# Fitting a helical minibinder to an EthD family reductase

The site on this EthD family reductase from a Planctomycetota bacterium poses two chemical problems. A largely nonpolar helical surface must be covered by side chains of matching shape, while the neighbouring strand presents backbone groups that need hydrogen-bond partners if they are buried.

Target sequence, possibly one domain of the protein: MFRLTAVYPAADGAKFDWDYYTTKHFDLVREACGPHGLVAAGAVQCVPGPDGSSPPYVAVANIDFESAEKFAAAFPVAAPILMGDIPNFTTIQPIITVGPVHS

Starting binder, 65 residues: SLRKELDDFEKELKTAPPKTQREMQEPLNKIQDLYNAAKNAGSEALLRRVKQMFSILAKAWVAAQ

This is the structural model for those sequences.
């Protein structure tokens, strides 16, 4: 299994529209990636620390593909759509990482 | 011109692809900017070129693993 992780670093004053993200944005994820061996897609809404402090990331998304080859086939189609949709839910620019999943 | 920008950046990606995760973010943003420009120009040929750049990047990412 091969995973793309999108990390949204916390930033003062930055908005993050969770309703849009968990509905419209992830509909686009499933639509664009589904033909290319998509296994799972989801996100963690990161909670404040015990002292109420902001978390280092507001959101962490994982998009799982059957293989690295499936990811590589999906990326040219999905990336422009999904990256282009970011302004609809946040001003935060995500950090993107990919790799094999070990368990 | 947009075509020249695409030609120059594609050559750069092929000859010196990003090697670290830290180096991946700037090319991603640049390719997205070129995609938006090609889309606004209404050129399917330029859009196909930009999709190839995303593919080059994805393959480099996979190979780095």
């Amino acid at each position: 299994m091969f995973r793309l992780t999108a990390v949204y670093p916390a930033a003062d004053g930055a908005k993050f529209d969770w309703d849009y993200y968990t509905t419209k944005h992830f509909d686009l994820v499933r639509e664009a990636c589904g033909p290319h061996g998509l296994v799972a897609a989801g996100a963690v809404q990161c909670v404040p620390g015990p002292d109420g402090s902001s978390p280092p990331y507001v959101a962490v998304a994982n998009i799982d593909f059957e293989s690295a080859e499936k990811f590589a086939a999906a990326f040219p189609v999905a990336a422009p759509i999904l990256m282009g949709d970011i302004p609809n839910f946040t001003t935060i620019q995500p950090i993107i990482t990919v790799g094999p999943v070990h368990s | 011109s947009l075509r020249k920008e695409l030609d120059d950046f594609e050559k750069e990606l092929k000859t010196a692809p990003p090697k670290t995760q830290r180096e991946m973010q700037e090319p991603l943003n640049k390719i997205q900017d070129l995609y938006n420009a090609a889309k606004n120009a209404g050129s399917e040929a330029l859009l196909r070129r930009v999709k190839q750049m995303f593919s080059i990047l994805a393959k480099a990412w996979v190979a780095a693993q």

All structures and binding effects here come from computation, not measurement.

In the starting model, binder helix 2 runs from the target's strand residues Ile96 and Thr97 across to Met83 and Pro80. Binder helix 3 covers the target's helical stretch from Ala68 to Pro80. Each design is built on and compared with the reference, meaning the best binder so far.

## Design 1: Q21W/F54Y/A58S

The binder receives Q21W/F54Y/A58S, and the predicted outcome is a decline in binding. Its Trp21 meets target Thr97, as glutamine did. Tyr54 extends its contacts to target Met83, and Ser58 hydrogen-bonds to the backbone of target Ala72. Elsewhere, binder Leu28 loses target Met83 and binder Gln65 loses target Pro100. Placing hydroxyls against a nonpolar surface may cost more than it returns, but no substitution is isolated.

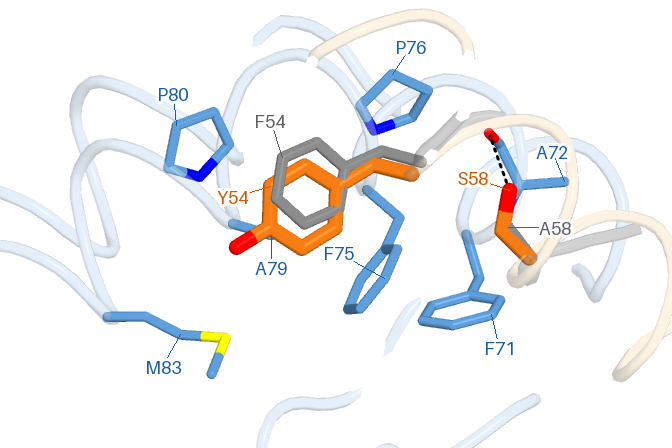
F54Y and A58S near target Phe71, Ala72, Phe75 and Pro80, with old side chains gray, new ones orange and target residues blue. In every panel, a dashed line is a polar contact in that particular model; some don't hold up in repeat predictions, and the text doesn't count them.

## Design 2: Q32Y/Y35L/Q65Y

With Q32Y/Y35L/Q65Y, the binder is expected to bind less strongly. It adopts a different pose, in which none of the new residues keeps steady contact. Previously, binder Gln32 hydrogen-bonded to the backbone of target Pro80, Tyr35 rested against that proline, and Gln65 met target Phe2 and Pro100. These peripheral contacts may help orient the helices.

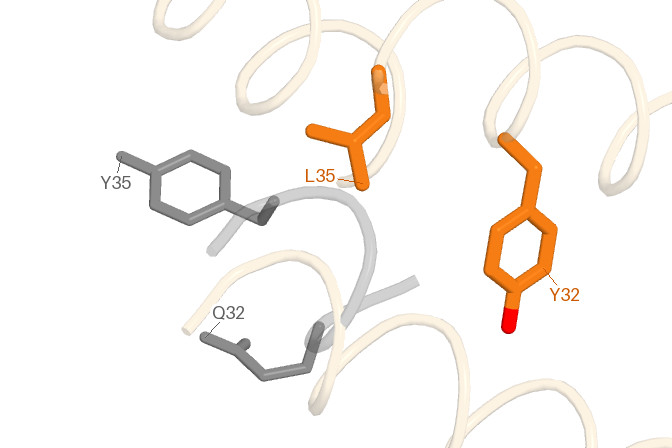
Q32Y and Y35L, with the old binder laid onto the new pose and no target residue close enough to draw.

## Design 3: Y35Q/W61F

Predicted binding by the Y35Q/W61F variant resembles that of the reference, which is retained. The pose changes, however. Binder position 35 leaves target Pro80, and Phe61 keeps none of the tryptophan's contacts with target Phe71, Phe75, Ile96 and Val98. The similar outcome therefore says little about how these side chains suit the original arrangement.

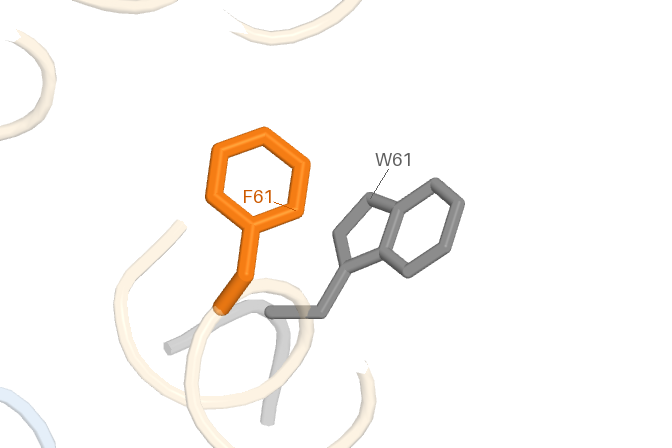
W61F, with the old binder laid onto the new pose and no target residue near enough to show.

## Design 4: Q25V/Q32L/V62W

Under Q25V/Q32L/V62W, the modelled interaction is strongly disfavoured. No reliable pose emerges. Valine and leucine cannot replace the side-chain hydrogen bonds from binder Gln25 and Gln32 to the backbones of target Ile96 and Pro80. Tryptophan may also be too bulky where binder Val62 met target Ala68 and Phe71. Any of these could contribute.

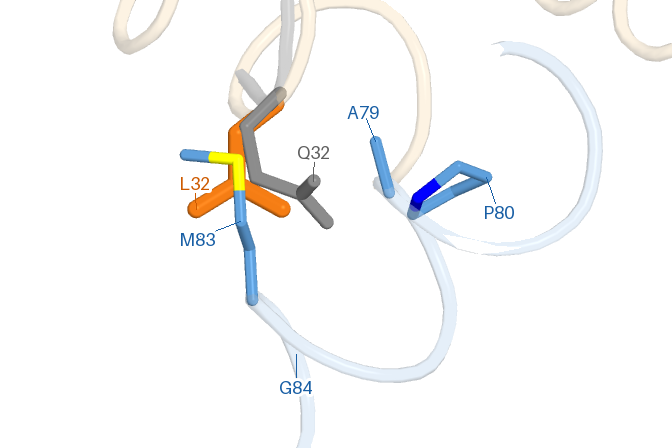
Q32L laid onto the earlier design's pose, beside target Ala79, Pro80, Met83 and Gly84.

## Design 5: F54D

The single substitution F54D brings a large decline in predicted binding. Binder Phe54, on helix 3, lies against target Phe75, Pro76, Ala79 and Pro80, whereas the aspartate variant cannot be placed with confidence. A short carboxylate would probably shed water here without finding a compensating partner, while leaving nonpolar surface uncovered.

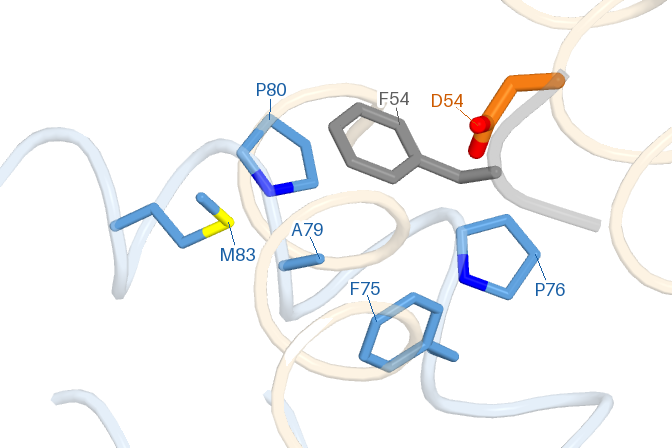
F54D laid onto the earlier design's pose, with target Phe75, Pro76, Ala79, Pro80 and Met83.

## Design 6: S55K

Carrying S55K, the binder is predicted to hold the target less tightly. Its Lys55 touches target Pro76, as serine did, but proline offers the charge no partner. Binder Tyr35 and Lys51 gain contacts with target Gly84 and Pro80, respectively. Meanwhile, binder Asn29 and Gln32 lose their hydrogen bonds and Phe54 loses target Pro76, losses that seem to outweigh the gains.

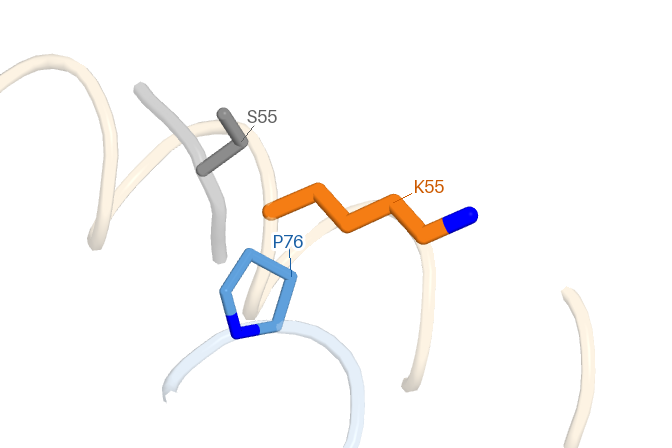
S55K beside target Pro76.

## Design 7: L28R/F54W/V62G

Computed binding by the L28R/F54W/V62G variant trails the reference by a wide margin. Its placement is uncertain, so only the old contacts offer clues. Arginine brings charge to where binder Leu28 met target Phe75, Met83 and Ile96. Tryptophan enlarges the ring at binder position 54, and glycine removes the side chain facing target Ala68 and Phe71. Their effects cannot be separated.

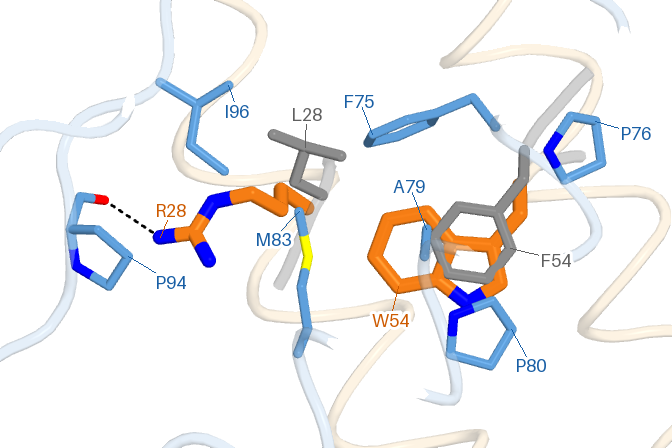
F54W and L28R with target residues including Phe75, Pro80, Met83 and Ile96.

## Design 8: F54G

With F54G, the predicted interaction is heavily disfavoured. Again, the model settles on no dependable arrangement. Glycine adds no charge, so burial of aspartate need not be the whole explanation for design 5. Losing the binder's ring against target Phe75, Pro76, Ala79 and Pro80 may be enough, although glycine can also destabilize a helix.

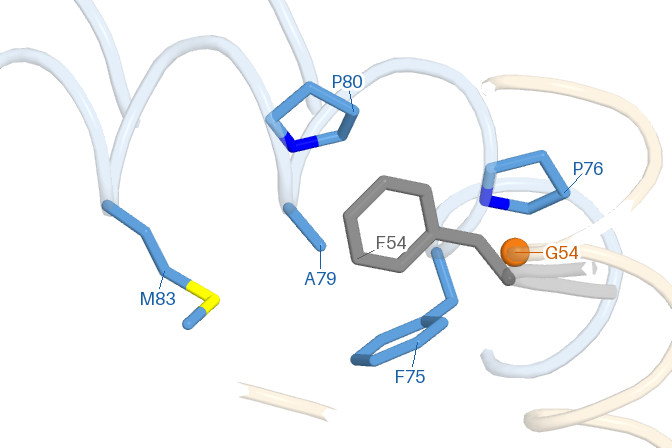
F54G with target Phe75, Pro76, Ala79, Pro80 and Met83.

## Design 9: N29F/S55L

The binder receives N29F/S55L, and the predicted outcome is a large improvement. Its Asn29 hydrogen-bonded to target Gln93, while Phe29 spreads across target Met83, Gln93 and Pro94. Leu55 keeps the contact with target Pro76, offering it a nonpolar partner. Binder Lys51 also reaches Pro76 and Ala58 reaches target Phe71, while Gln65 loses target Phe2.

Broader nonpolar burial plausibly outweighs the lost hydrogen bond, though neither substitution can take sole credit. This design becomes the reference.

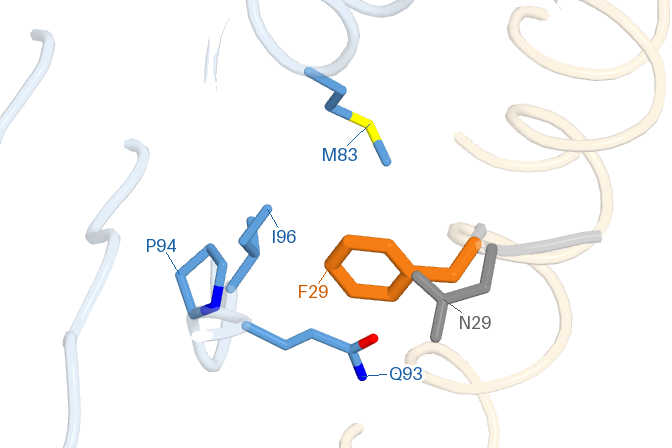
N29F with target Met83, Gln93, Pro94 and Ile96.

## Design 10: L28H

Edited by L28H, the binder is expected to bind far less strongly. Its His28 touches the same target residues as leucine, Phe75, Met83 and Ile96, and the only contact lost is between binder Trp61 and target Phe71. That alone hardly explains the size of the decline. A polar, flat imidazole probably suits these greasy neighbours poorly.

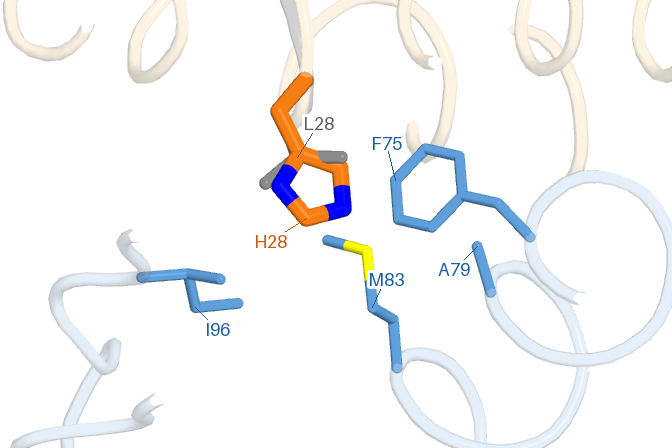
L28H among target Phe75, Ala79, Met83 and Ile96.

## Design 11: W61M

Predicted binding by the W61M variant surpasses that of the reference. Binder Met61 retains target Phe71, Phe75 and Val98 but gives up Ile96. Binder Val62 gains target Phe2, while Gln32, Lys51 and Ala58 each lose some contact. These changes do not readily explain the gain, though flexible methionine may fit between helix and strand more easily than a rigid indole. W61M joins the reference.

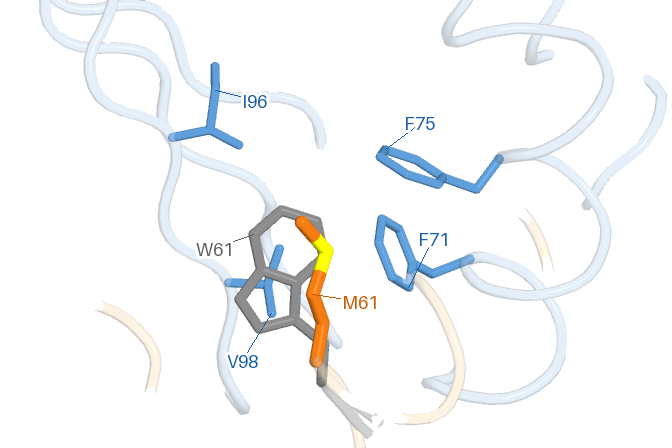
W61M with target Phe71, Phe75, Ile96 and Val98.

## Design 12: L28E/Y35W

Under L28E/Y35W, the computed interaction is markedly disfavoured. Binder Glu28 keeps target Met83 and Ile96 but loses Phe75, while Trp35 meets target Pro80 as tyrosine did. Binder Gln25 loses its hydrogen bond and Phe29 loses target Pro94, although Leu57 and Gln65 gain contacts. Given design 10, the carboxylate in nonpolar surroundings is the likelier cause.

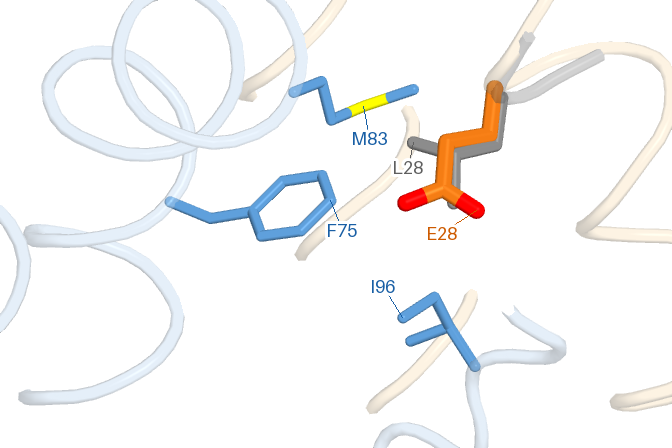
L28E with target Phe75, Met83 and Ile96.

## Design 13: L6I/Q21M/M53L

The substitutions L6I/Q21M/M53L bring an improvement in predicted binding. In the reference, binder Gln21 hydrogen-bonds to the backbone of target Val98. Met21 instead lies along target Thr97 and Val98, and binder Gln65 now bonds to the Val98 backbone and touches target Phe2. Binder Lys51 regains target Pro76.

The strand thus appears to gain nonpolar cover while keeping a polar partner. Binder positions 6 and 53 make no steady target contact before or after, but could act through the fold. All three substitutions enter the reference.

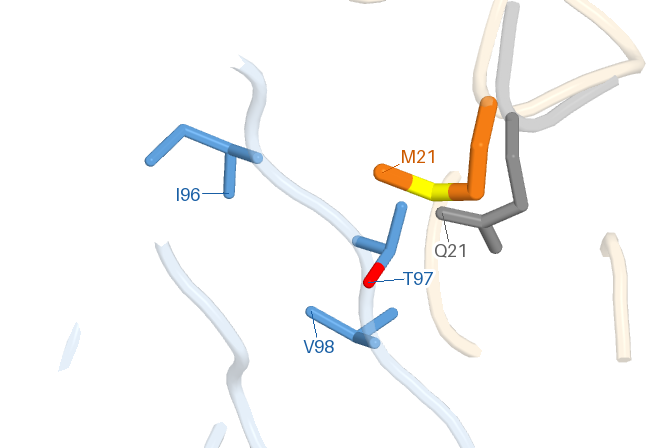
Q21M beside target Ile96, Thr97 and Val98.

## Design 14: F54L

With F54L, the binder is expected to bind less strongly. Its Leu54 keeps target Phe75, Pro76 and Pro80 but misses Ala79. Unlike aspartate or glycine in the earlier background, leucine preserves a defined pose. Nonpolar bulk seems to do part of the job, with the phenyl ring covering this patch more completely.

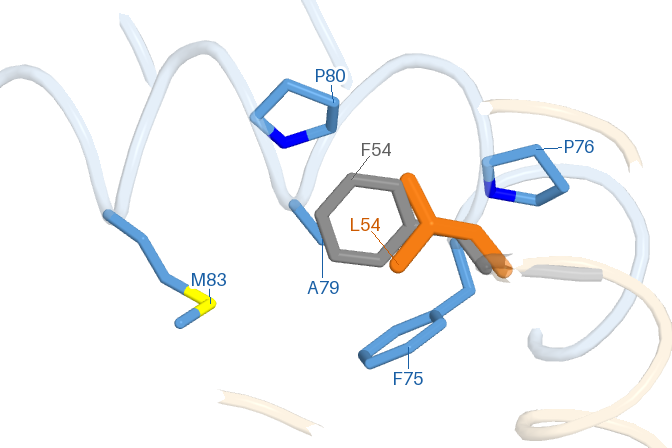
F54L with target Phe75, Pro76, Ala79, Pro80 and Met83.

## Design 15: M21S/A58R/M61Q

Modelled binding by the M21S/A58R/M61Q variant falls far behind the reference. No trustworthy complex results. Serine shortens the side chain covering target Thr97 and Val98, and glutamine puts an amide where methionine met target Phe71 and Phe75. Arginine may crowd the space that binder Ala58 occupied against target Ala72 and Phe75. The individual costs are unknown.

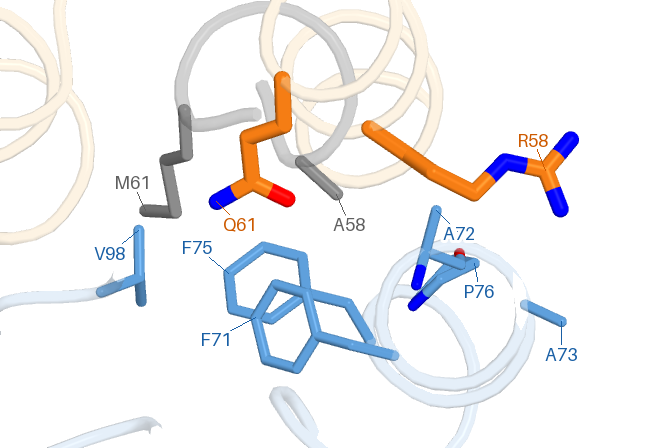
A58R and M61Q with target residues including Phe71, Ala72, Phe75 and Val98.

## Design 16: F29Q/M61D

Under F29Q/M61D, the predicted interaction is severely disfavoured. The binder's position is again unresolved. It loses the ring over target Met83, Gln93 and Pro94, and gains a charge where methionine met target Phe71, Phe75 and Val98. Both changes plausibly undermine nonpolar burial.

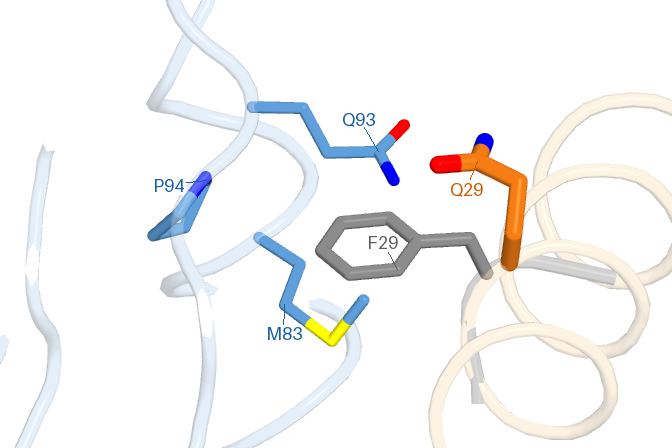
F29Q laid onto the earlier design's pose, with target Met83, Gln93 and Pro94.

## The final binder and what the target wants

Design 13 is the best overall, carrying L6I/Q21M/N29F/M53L/S55L/W61M. Its interface is modelled with confidence, and its predicted binding is far better than that of the starting binder.

Final sequence: SLRKEIDDFEKELKTAPPKTMREMQEPLFKIQDLYNAAKNAGSEALLRRVKQLFLILAKAMVAAQ

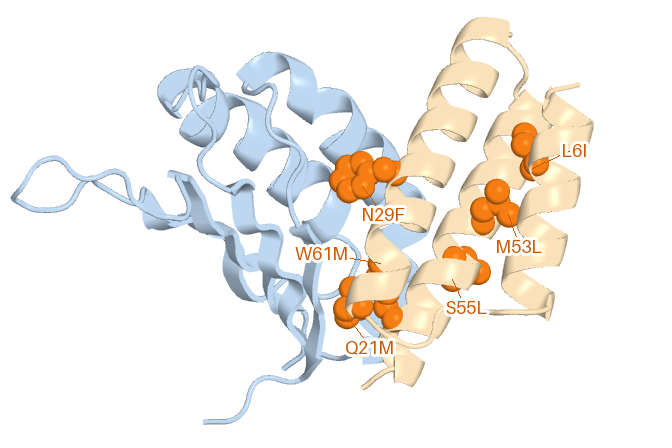
The whole final complex, with the target pale blue, the binder pale orange and side chains that differ from the start as orange spheres.

The predictions favour a nonpolar core around target Phe75. Single substitutions give the clearest evidence: binder position 54 prefers phenylalanine against the Phe75 to Pro80 patch, position 28 prefers leucine to histidine beside Met83 and Ile96, and position 61 prefers methionine to tryptophan beside Phe71 and Val98.

Binder Phe29, Leu55 and Met21 extend this cover to target Pro94, Pro76 and Thr97, respectively, although each arrived with other substitutions. Compact Ala58 and Val62 appear to suit the close approach of the target helix. At the rim, the favoured model keeps binder Gln25, Gln32 and Gln65 hydrogen-bonded to the backbones of target Ile96, Pro80 and Val98.

The predictions argue against charged or polar side chains in the core, a smaller residue at binder position 54, and lysine at 55. More tentatively, they discourage bulk at 58 and 62 and the removal of those rim glutamines.